The target was an Asn/Gln amidotransferase domain-containing protein from Candidatus Roizmanbacteria, possibly a single domain of it: MIHKKIKTVLFKDSPDKIIIEYKKATVVDDVSDEELIPIINKILKTNPAAVADYKSGKKQVMNFLVGQVLREVKKKIEFKRLKALIISMFS

The starting binder was a nanobody, numbered here sequentially along its chain: QVQLQESGGGLVQAGGSLRLSCAASGHTSDIAVMGWFRQAPGKEREFVGAINWSGGSTSYADSVKDRFTISRDNAKNTVYLEMNNLKPEDTAVYYCAALFEDGDGVSDPRYYVYWGQGTQVTVSS

Co-folded model of the target and the binder:
């Protein structure tokens, strides 16, 4: 559900600049990192072979891990955001 | 986020041809591979083929090899599935999908992050 009405709207004095700032807020969606972290923990715990494969250098496994999180959350979240959060949780 | 939308499906007679399109929007520069999958009623989703976003190299399932061609229009962020010599067995909903880290697994639907809604292809005998 797009909530244009609540968002600090498209800030386009220059269309491109406002869209970039607004897309960042829109892409963050309704889901906070605090809500995502328990879901990511569950996915990592139930897929230990995938985690090991990623740590051994099989970078394509991130596709699978992000996909599992997205299926659980059922919201549109940017791939790079989820990747960064997942990586931060390995340490 | 990437949004994918398929088009070009329809009804075609056996032996005919059809071209499907997959329009990508959003952060498309991060895509590594675009894949085509299909699902017939009561069957599992099946890999059809894939194209690397930057290099254009392609791969195909054995069942469609030499009949189907995947290509990309860089200017439109659109991938095509050209289907020739269609058979009733090709009847399915066709989906495009995107993955973001290249490597093994391009035929595994679990490695695709974003999916289109699908377009129906029906091949009558």
């Amino acid at each position: 559900m797009i909530h244009k009405k609540i968002k600090t709207v498209l800030f386009k004095d220059s269309p491109d600049k406002i869209i970039i700032e607004y897309k960042k807020a829109t892409v963050v969606d309704d889901v906070s990192d605090e809500e995502l972290i328990p879901i990511i923990n569950k996915i990592l715990k139930t897929n230990p072979a995938a985690v090991a494969d990623y740590k051994s250098g099989k970078k394509q496994v991130m596709n699978f891990l992000v996909g599992q999180v997205l299926r659980e959350v059922k919201k549109k979240i940017e791939f790079k955001r989820l990747k960064a959060l997942i990586i931060s949780m390995f340490s | 986020q990437v949004q994918l939308q398929e088009s070009g499906g329809g009804l075609v007679q056996a032996g005919g041809s059809l071209r499907l399109s997959c329009a990508a929007s959003g952060h498309t520069s991060d895509i590594a591979v675009m894949g085509w999958f299909r699902q017939a009623p009561g069957k599992e989703r099946e890999f059809v083929g894939a194209i690397n976003w930057s290099g254009g190299s392609t791969s195909y399932a054995d069942s469609v090899k030499d009949r189907f061609t995947i290509s990309r229009d860089n200017a439109k962020n659109t991938v095509y599935l050209e289907m020739n010599n269609l058979k009733p067995e090709d009847t399915a909903v066709y989906y495009c999908a995107a993955l973001f880290e290249d490597g093994d697994g391009v035929s595994d639907p679990r490695y695709y992050v974003y999916w289109g809604q699908g377009t129906q292809v029906t091949v009558s005998s």

The site spanned target residues K58 to K83, combining helical positions such as Q60, N63, F64 and F79 with loop residues such as I77 and E78. The nanobody met it mainly through CDR3, with CDR1 lying beside target E78 and K80. All structures and changes in rank are computational estimates, not measurements.

## Mutant 1

D102S/R110K, in CDR3, ranked higher than the start and became the working design. Neither position changed partners: 102 still grazed target Q60, and 110 still packed against target F64. Nearby, binder D104 gained a backbone hydrogen bond to Q60, while binder E101 traded packing on target K59 and Q60 for K83. The benefit may have come from this resettling of the loop.

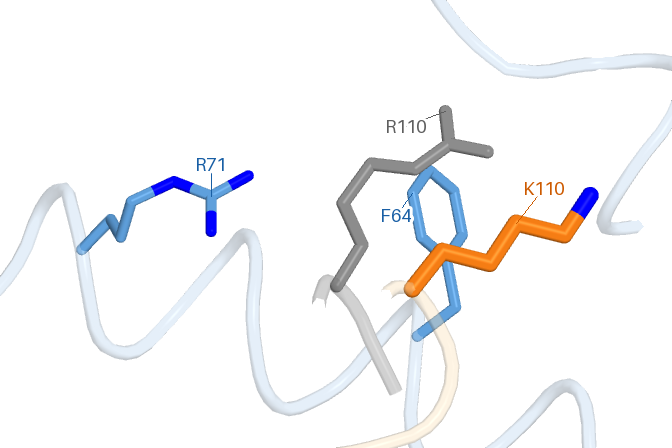
R110K beside target F64 and R71, with the old side chain gray, the new one orange and target residues blue. The close-ups each come from a single predicted structure, whose polar contacts are dashed; the text counts only contacts that most of the models share.

## Mutant 2

L99N/V113F ranked far lower. The phenylalanine reached beyond valine's partners, target N63 and F79, to V66, G67 and L70, and N99 packed on N63. However, binder H27 lost target E78, and binder Y114 lost its hydrogen bond to the target I77 backbone. The larger side chain may have displaced these neighboring contacts.

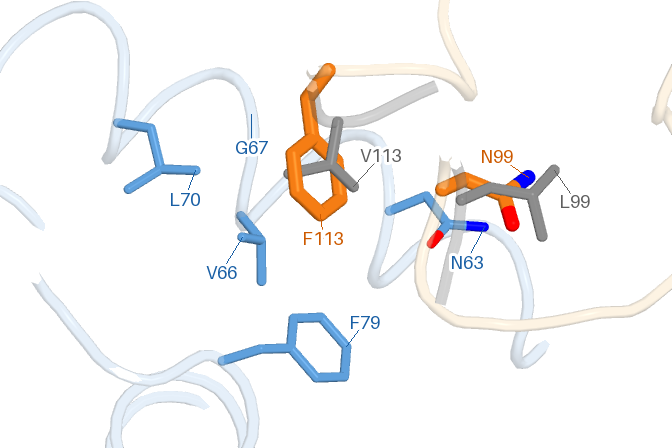
L99N/V113F with target N63, V66, L70 and F79.

## Mutant 3

S102D/D104R fell far below the working design in rank. Restoring aspartate at 102 changed no contact, but R104 lost the backbone hydrogen bond to target Q60. A positive charge may also have suited this lysine-rich site poorly.

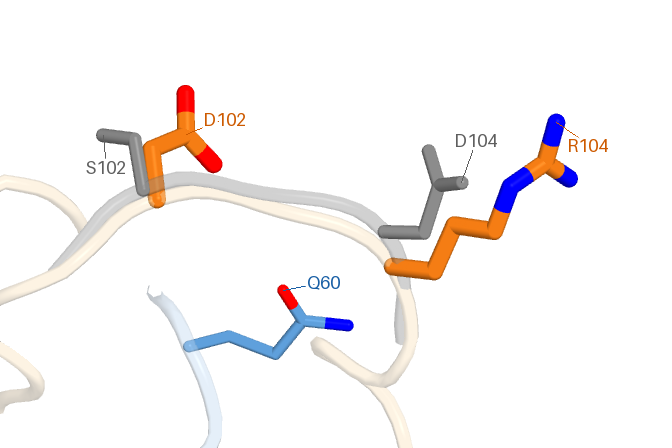
S102D/D104R beside target Q60.

## Mutant 4

K110R/V113Q also ranked much lower. R110 added a backbone hydrogen bond to target R71, and Q113 hydrogen-bonded to target N63. Meanwhile, binder D104 lost its bond to target Q60, and binder E101 stopped packing on target K83. The new polar contacts apparently did not compensate.

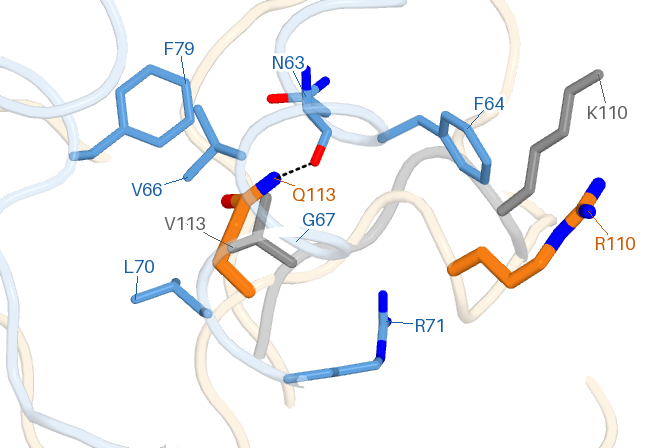
K110R/V113Q with target N63, F64, R71 and F79.

## Mutant 5

With E101Y/Y111W, the rank dropped sharply. No reliable pose emerged, so only the old contacts offered clues. E101 had formed a salt bridge with target K83, which tyrosine cannot reproduce. Y111 had rested against target Q60, V61 and F64, where tryptophan may have been too bulky.

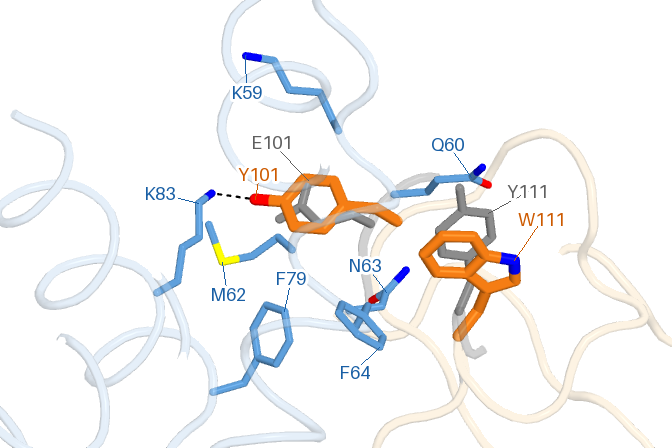
E101Y/Y111W with target Q60, N63, F64 and K83.

## Mutant 6

L99K/Y111V ranked far lower and could not be placed confidently on the target. Lysine put a charge where leucine had lightly touched target N63, and valine was probably too short to cover the surface under the Y111 ring.

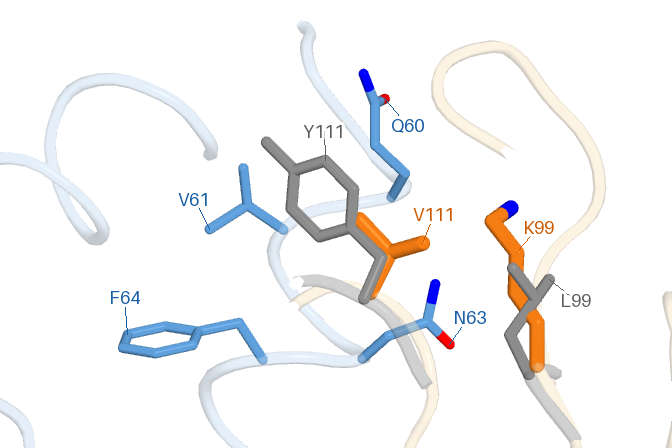
L99K/Y111V overlaid on the earlier design's pose, with target Q60, V61, N63 and F64.

## Mutant 7

D104E/Y111L ranked lower. E104 kept the negative charge but lost the backbone hydrogen bond to target Q60. L111 only brushed target Q60, N63 and F64, suggesting that a branched hydrophobic side chain was a poor replacement for a flat ring.

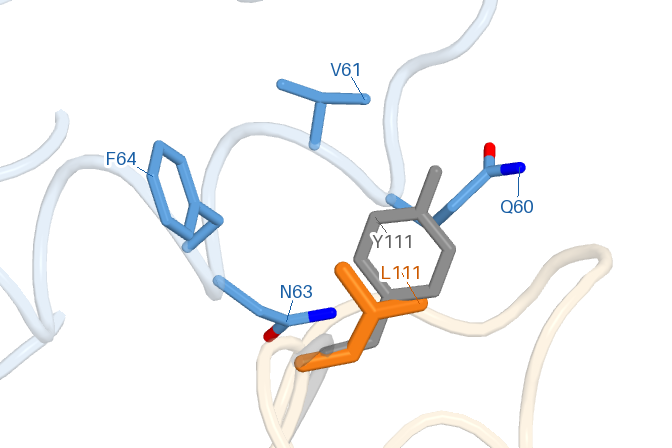
Y111L with target Q60, V61, N63 and F64.

## Mutant 8

Y111F/V113S came out far lower in rank, with its pose uncertain. Phenylalanine kept the ring at 111 but lacked the hydroxyl, while serine removed nonpolar surface that had lain against target F79. Either loss could have been responsible.

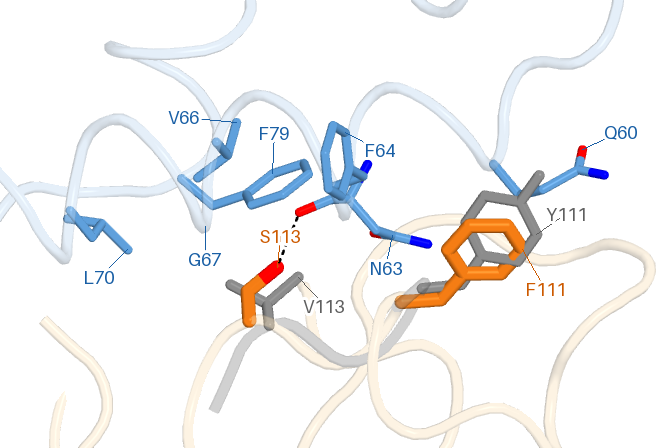
Y111F/V113S with target Q60, N63, F64 and F79.

## Mutant 9

L99N/V113E ranked well below the working design and gave no dependable pose. Both substitutions made hydrophobic positions polar. Glutamate at 113 would have faced target F79, and burying a charge against an aromatic ring without a partner is usually costly.

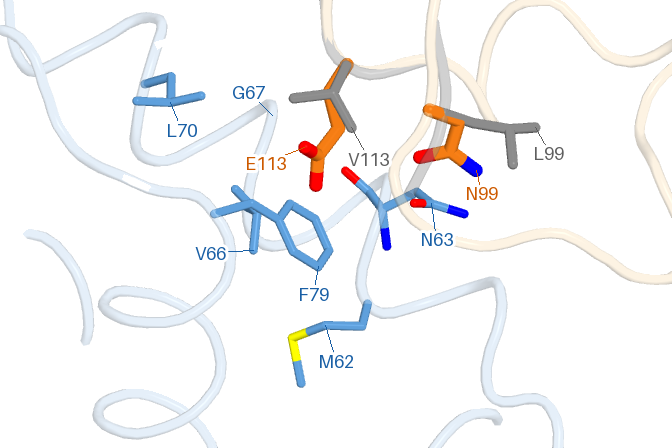
L99N/V113E overlaid on the earlier design's pose, with target N63, L70 and F79.

## Mutant 10

For L99D/G103D, the rank was far lower and the pose unresolved. The original residues had only skimmed target N63 and Q60, so lost contacts explained little. L99 may have supported the loop, and G103 may have allowed a backbone turn that aspartate disfavors.

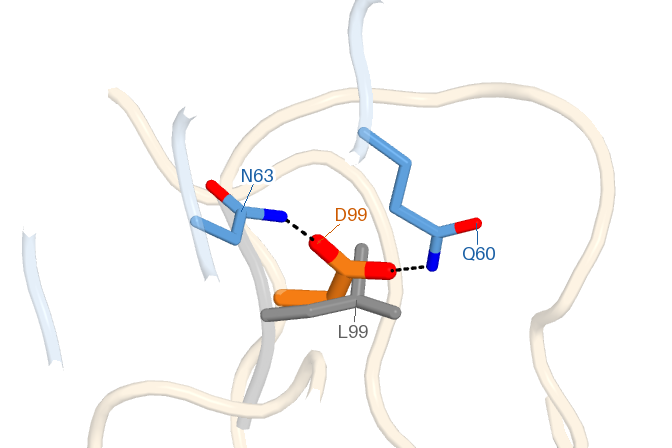
L99D near target Q60 and N63.

## Mutant 11

D104S/Y111T ranked much lower, without a trustworthy pose. Serine removed the charge from the residue whose backbone had bonded to target Q60. Threonine retained a hydroxyl at 111, but probably lacked the reach to pack on target V61 and F64.

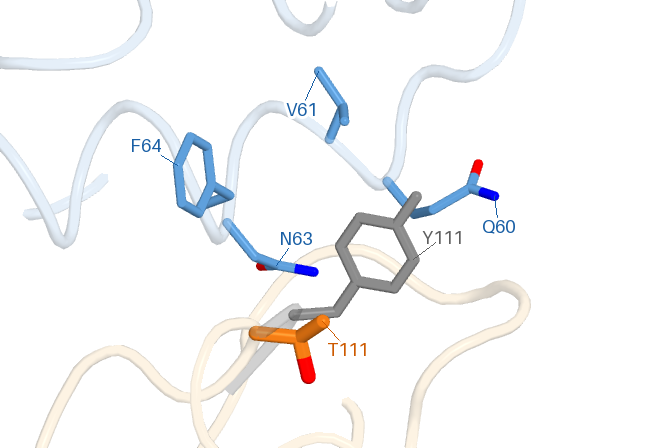
Y111T with target Q60, V61, N63 and F64.

## Mutant 12

F100V/D104Y ranked far lower, and no confident complex was predicted. F100 had packed on target F79 and made a backbone hydrogen bond to target N63. Valine shrank that side chain, while tyrosine replaced a small acid with a large ring beside target Q60. This mutant alone could not separate the two effects.

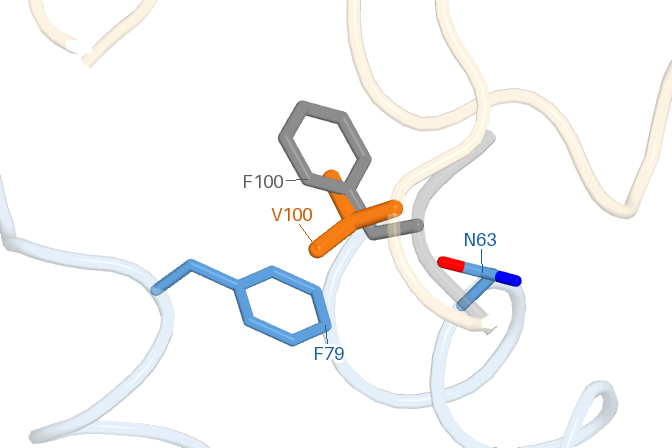
F100V with target N63 and F79.

## Mutant 13

L99I/F100V ranked higher and was carried forward as the working design. V100 kept both the backbone hydrogen bond to target N63 and the packing on F79, while I99 barely met N63. Elsewhere, binder D30 lost its salt bridge to target K80, and Y114 its bond to target I77, so the contacts did not explain the gain. The two β-branched residues may have steadied the loop. The tolerance of valine here suggested that D104Y had been the main liability in mutant 12.

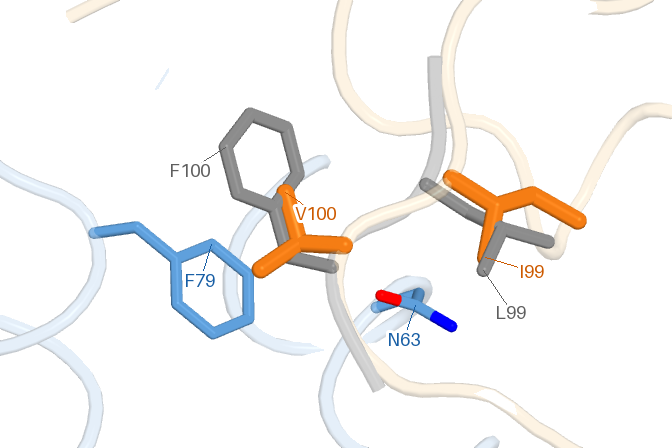
L99I/F100V with target N63 and F79.

## Mutant 14

E101L/Y114W ranked far below the new working design, with no reliable pose. Leucine could offer packing against target M62 and F79, but no salt bridge to K83. Tryptophan enlarged a residue that had been resting on target L70 and may have crowded it.

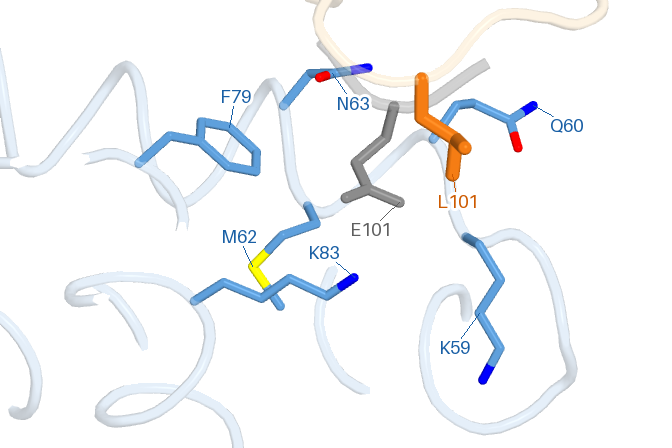
E101L overlaid on the earlier design's pose, with target M62, N63, F79 and K83.

## Mutant 15

V113M/Y114F produced a large drop in rank and an uncertain pose. Methionine put a longer, flexible chain where valine had fitted against target N63 and F79. Phenylalanine kept the ring that had packed on target L70 but lost the hydroxyl. Nonpolar character alone did not seem sufficient.

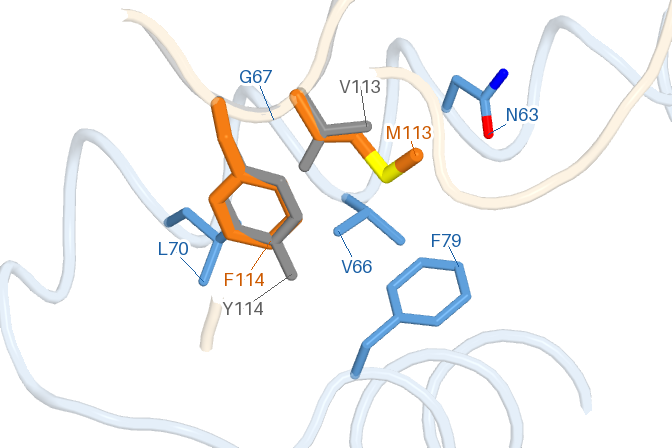
V113M/Y114F with target N63, L70 and F79.

## Mutant 16

D104L/Y111Q ranked far lower and lacked a convincing pose. In the working design, Y111 hydrogen-bonded to target K58 as well as packing on Q60, V61 and F64. Glutamine could supply a polar group but no ring, and leucine removed the acid beside target Q60.

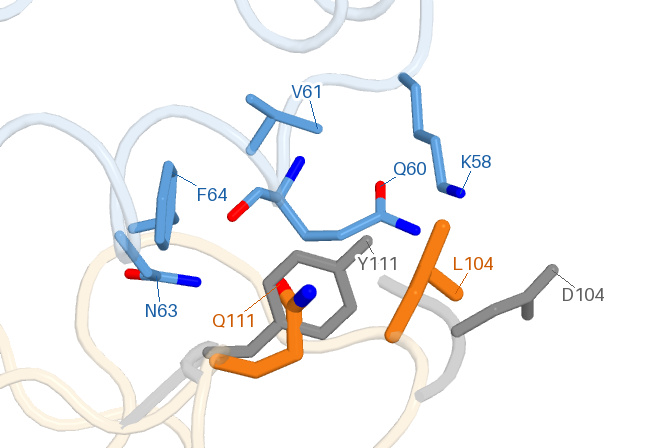
D104L/Y111Q overlaid on the earlier design's pose, with target K58, Q60, V61 and F64.

## Mutant 17

I99K/Y112L ranked much lower, and its position on the target was undetermined. I99 had only grazed target N63, and Y112 target R71. With so little direct contact to lose, disturbed packing within the nanobody was a plausible cause.

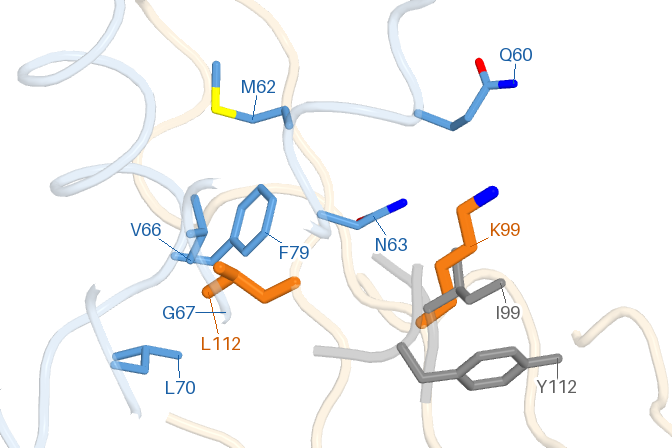
I99K/Y112L overlaid on the earlier design's pose, with target N63, V66, L70 and F79.

## What the target favored

The best design was mutant 13, which carried L99I/F100V/D102S/R110K and ranked far higher than the start, with a moderately confident predicted interface: QVQLQESGGGLVQAGGSLRLSCAASGHTSDIAVMGWFRQAPGKEREFVGAINWSGGSTSYADSVKDRFTISRDNAKNTVYLEMNNLKPEDTAVYYCAAIVESGDGVSDPKYYVYWGQGTQVTVSS

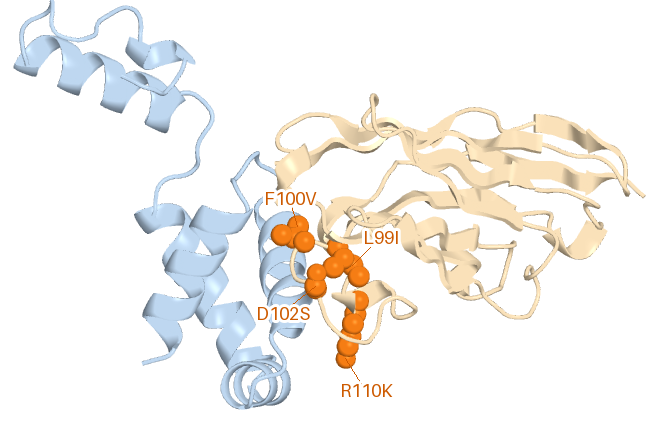
The final complex, with the target pale blue, the binder pale orange and side chains that differ from the start as orange spheres.

The predictions favored a CDR3 that hydrogen-bonded to target N63 through the backbone at 100 and 101, with valines at 100 and 113 against target F79. They favored glutamate at 101 to pair with target K83, and aspartate at 104, whose backbone bonded to target Q60. Tyrosine suited 111, covering target Q60, V61 and F64 while bonding to K58. Lysine at 110 packed on target F64, tyrosine at 114 lay on target L70, and serine was accommodated at 102.

The predictions argued against polar or charged residues at 99, larger or more polar ones at 113, and replacing E101, D104 or Y111. Because substitutions came in pairs, these preferences remained inferences. Extra contacts were no guarantee of a higher rank, particularly when existing ones were lost in exchange.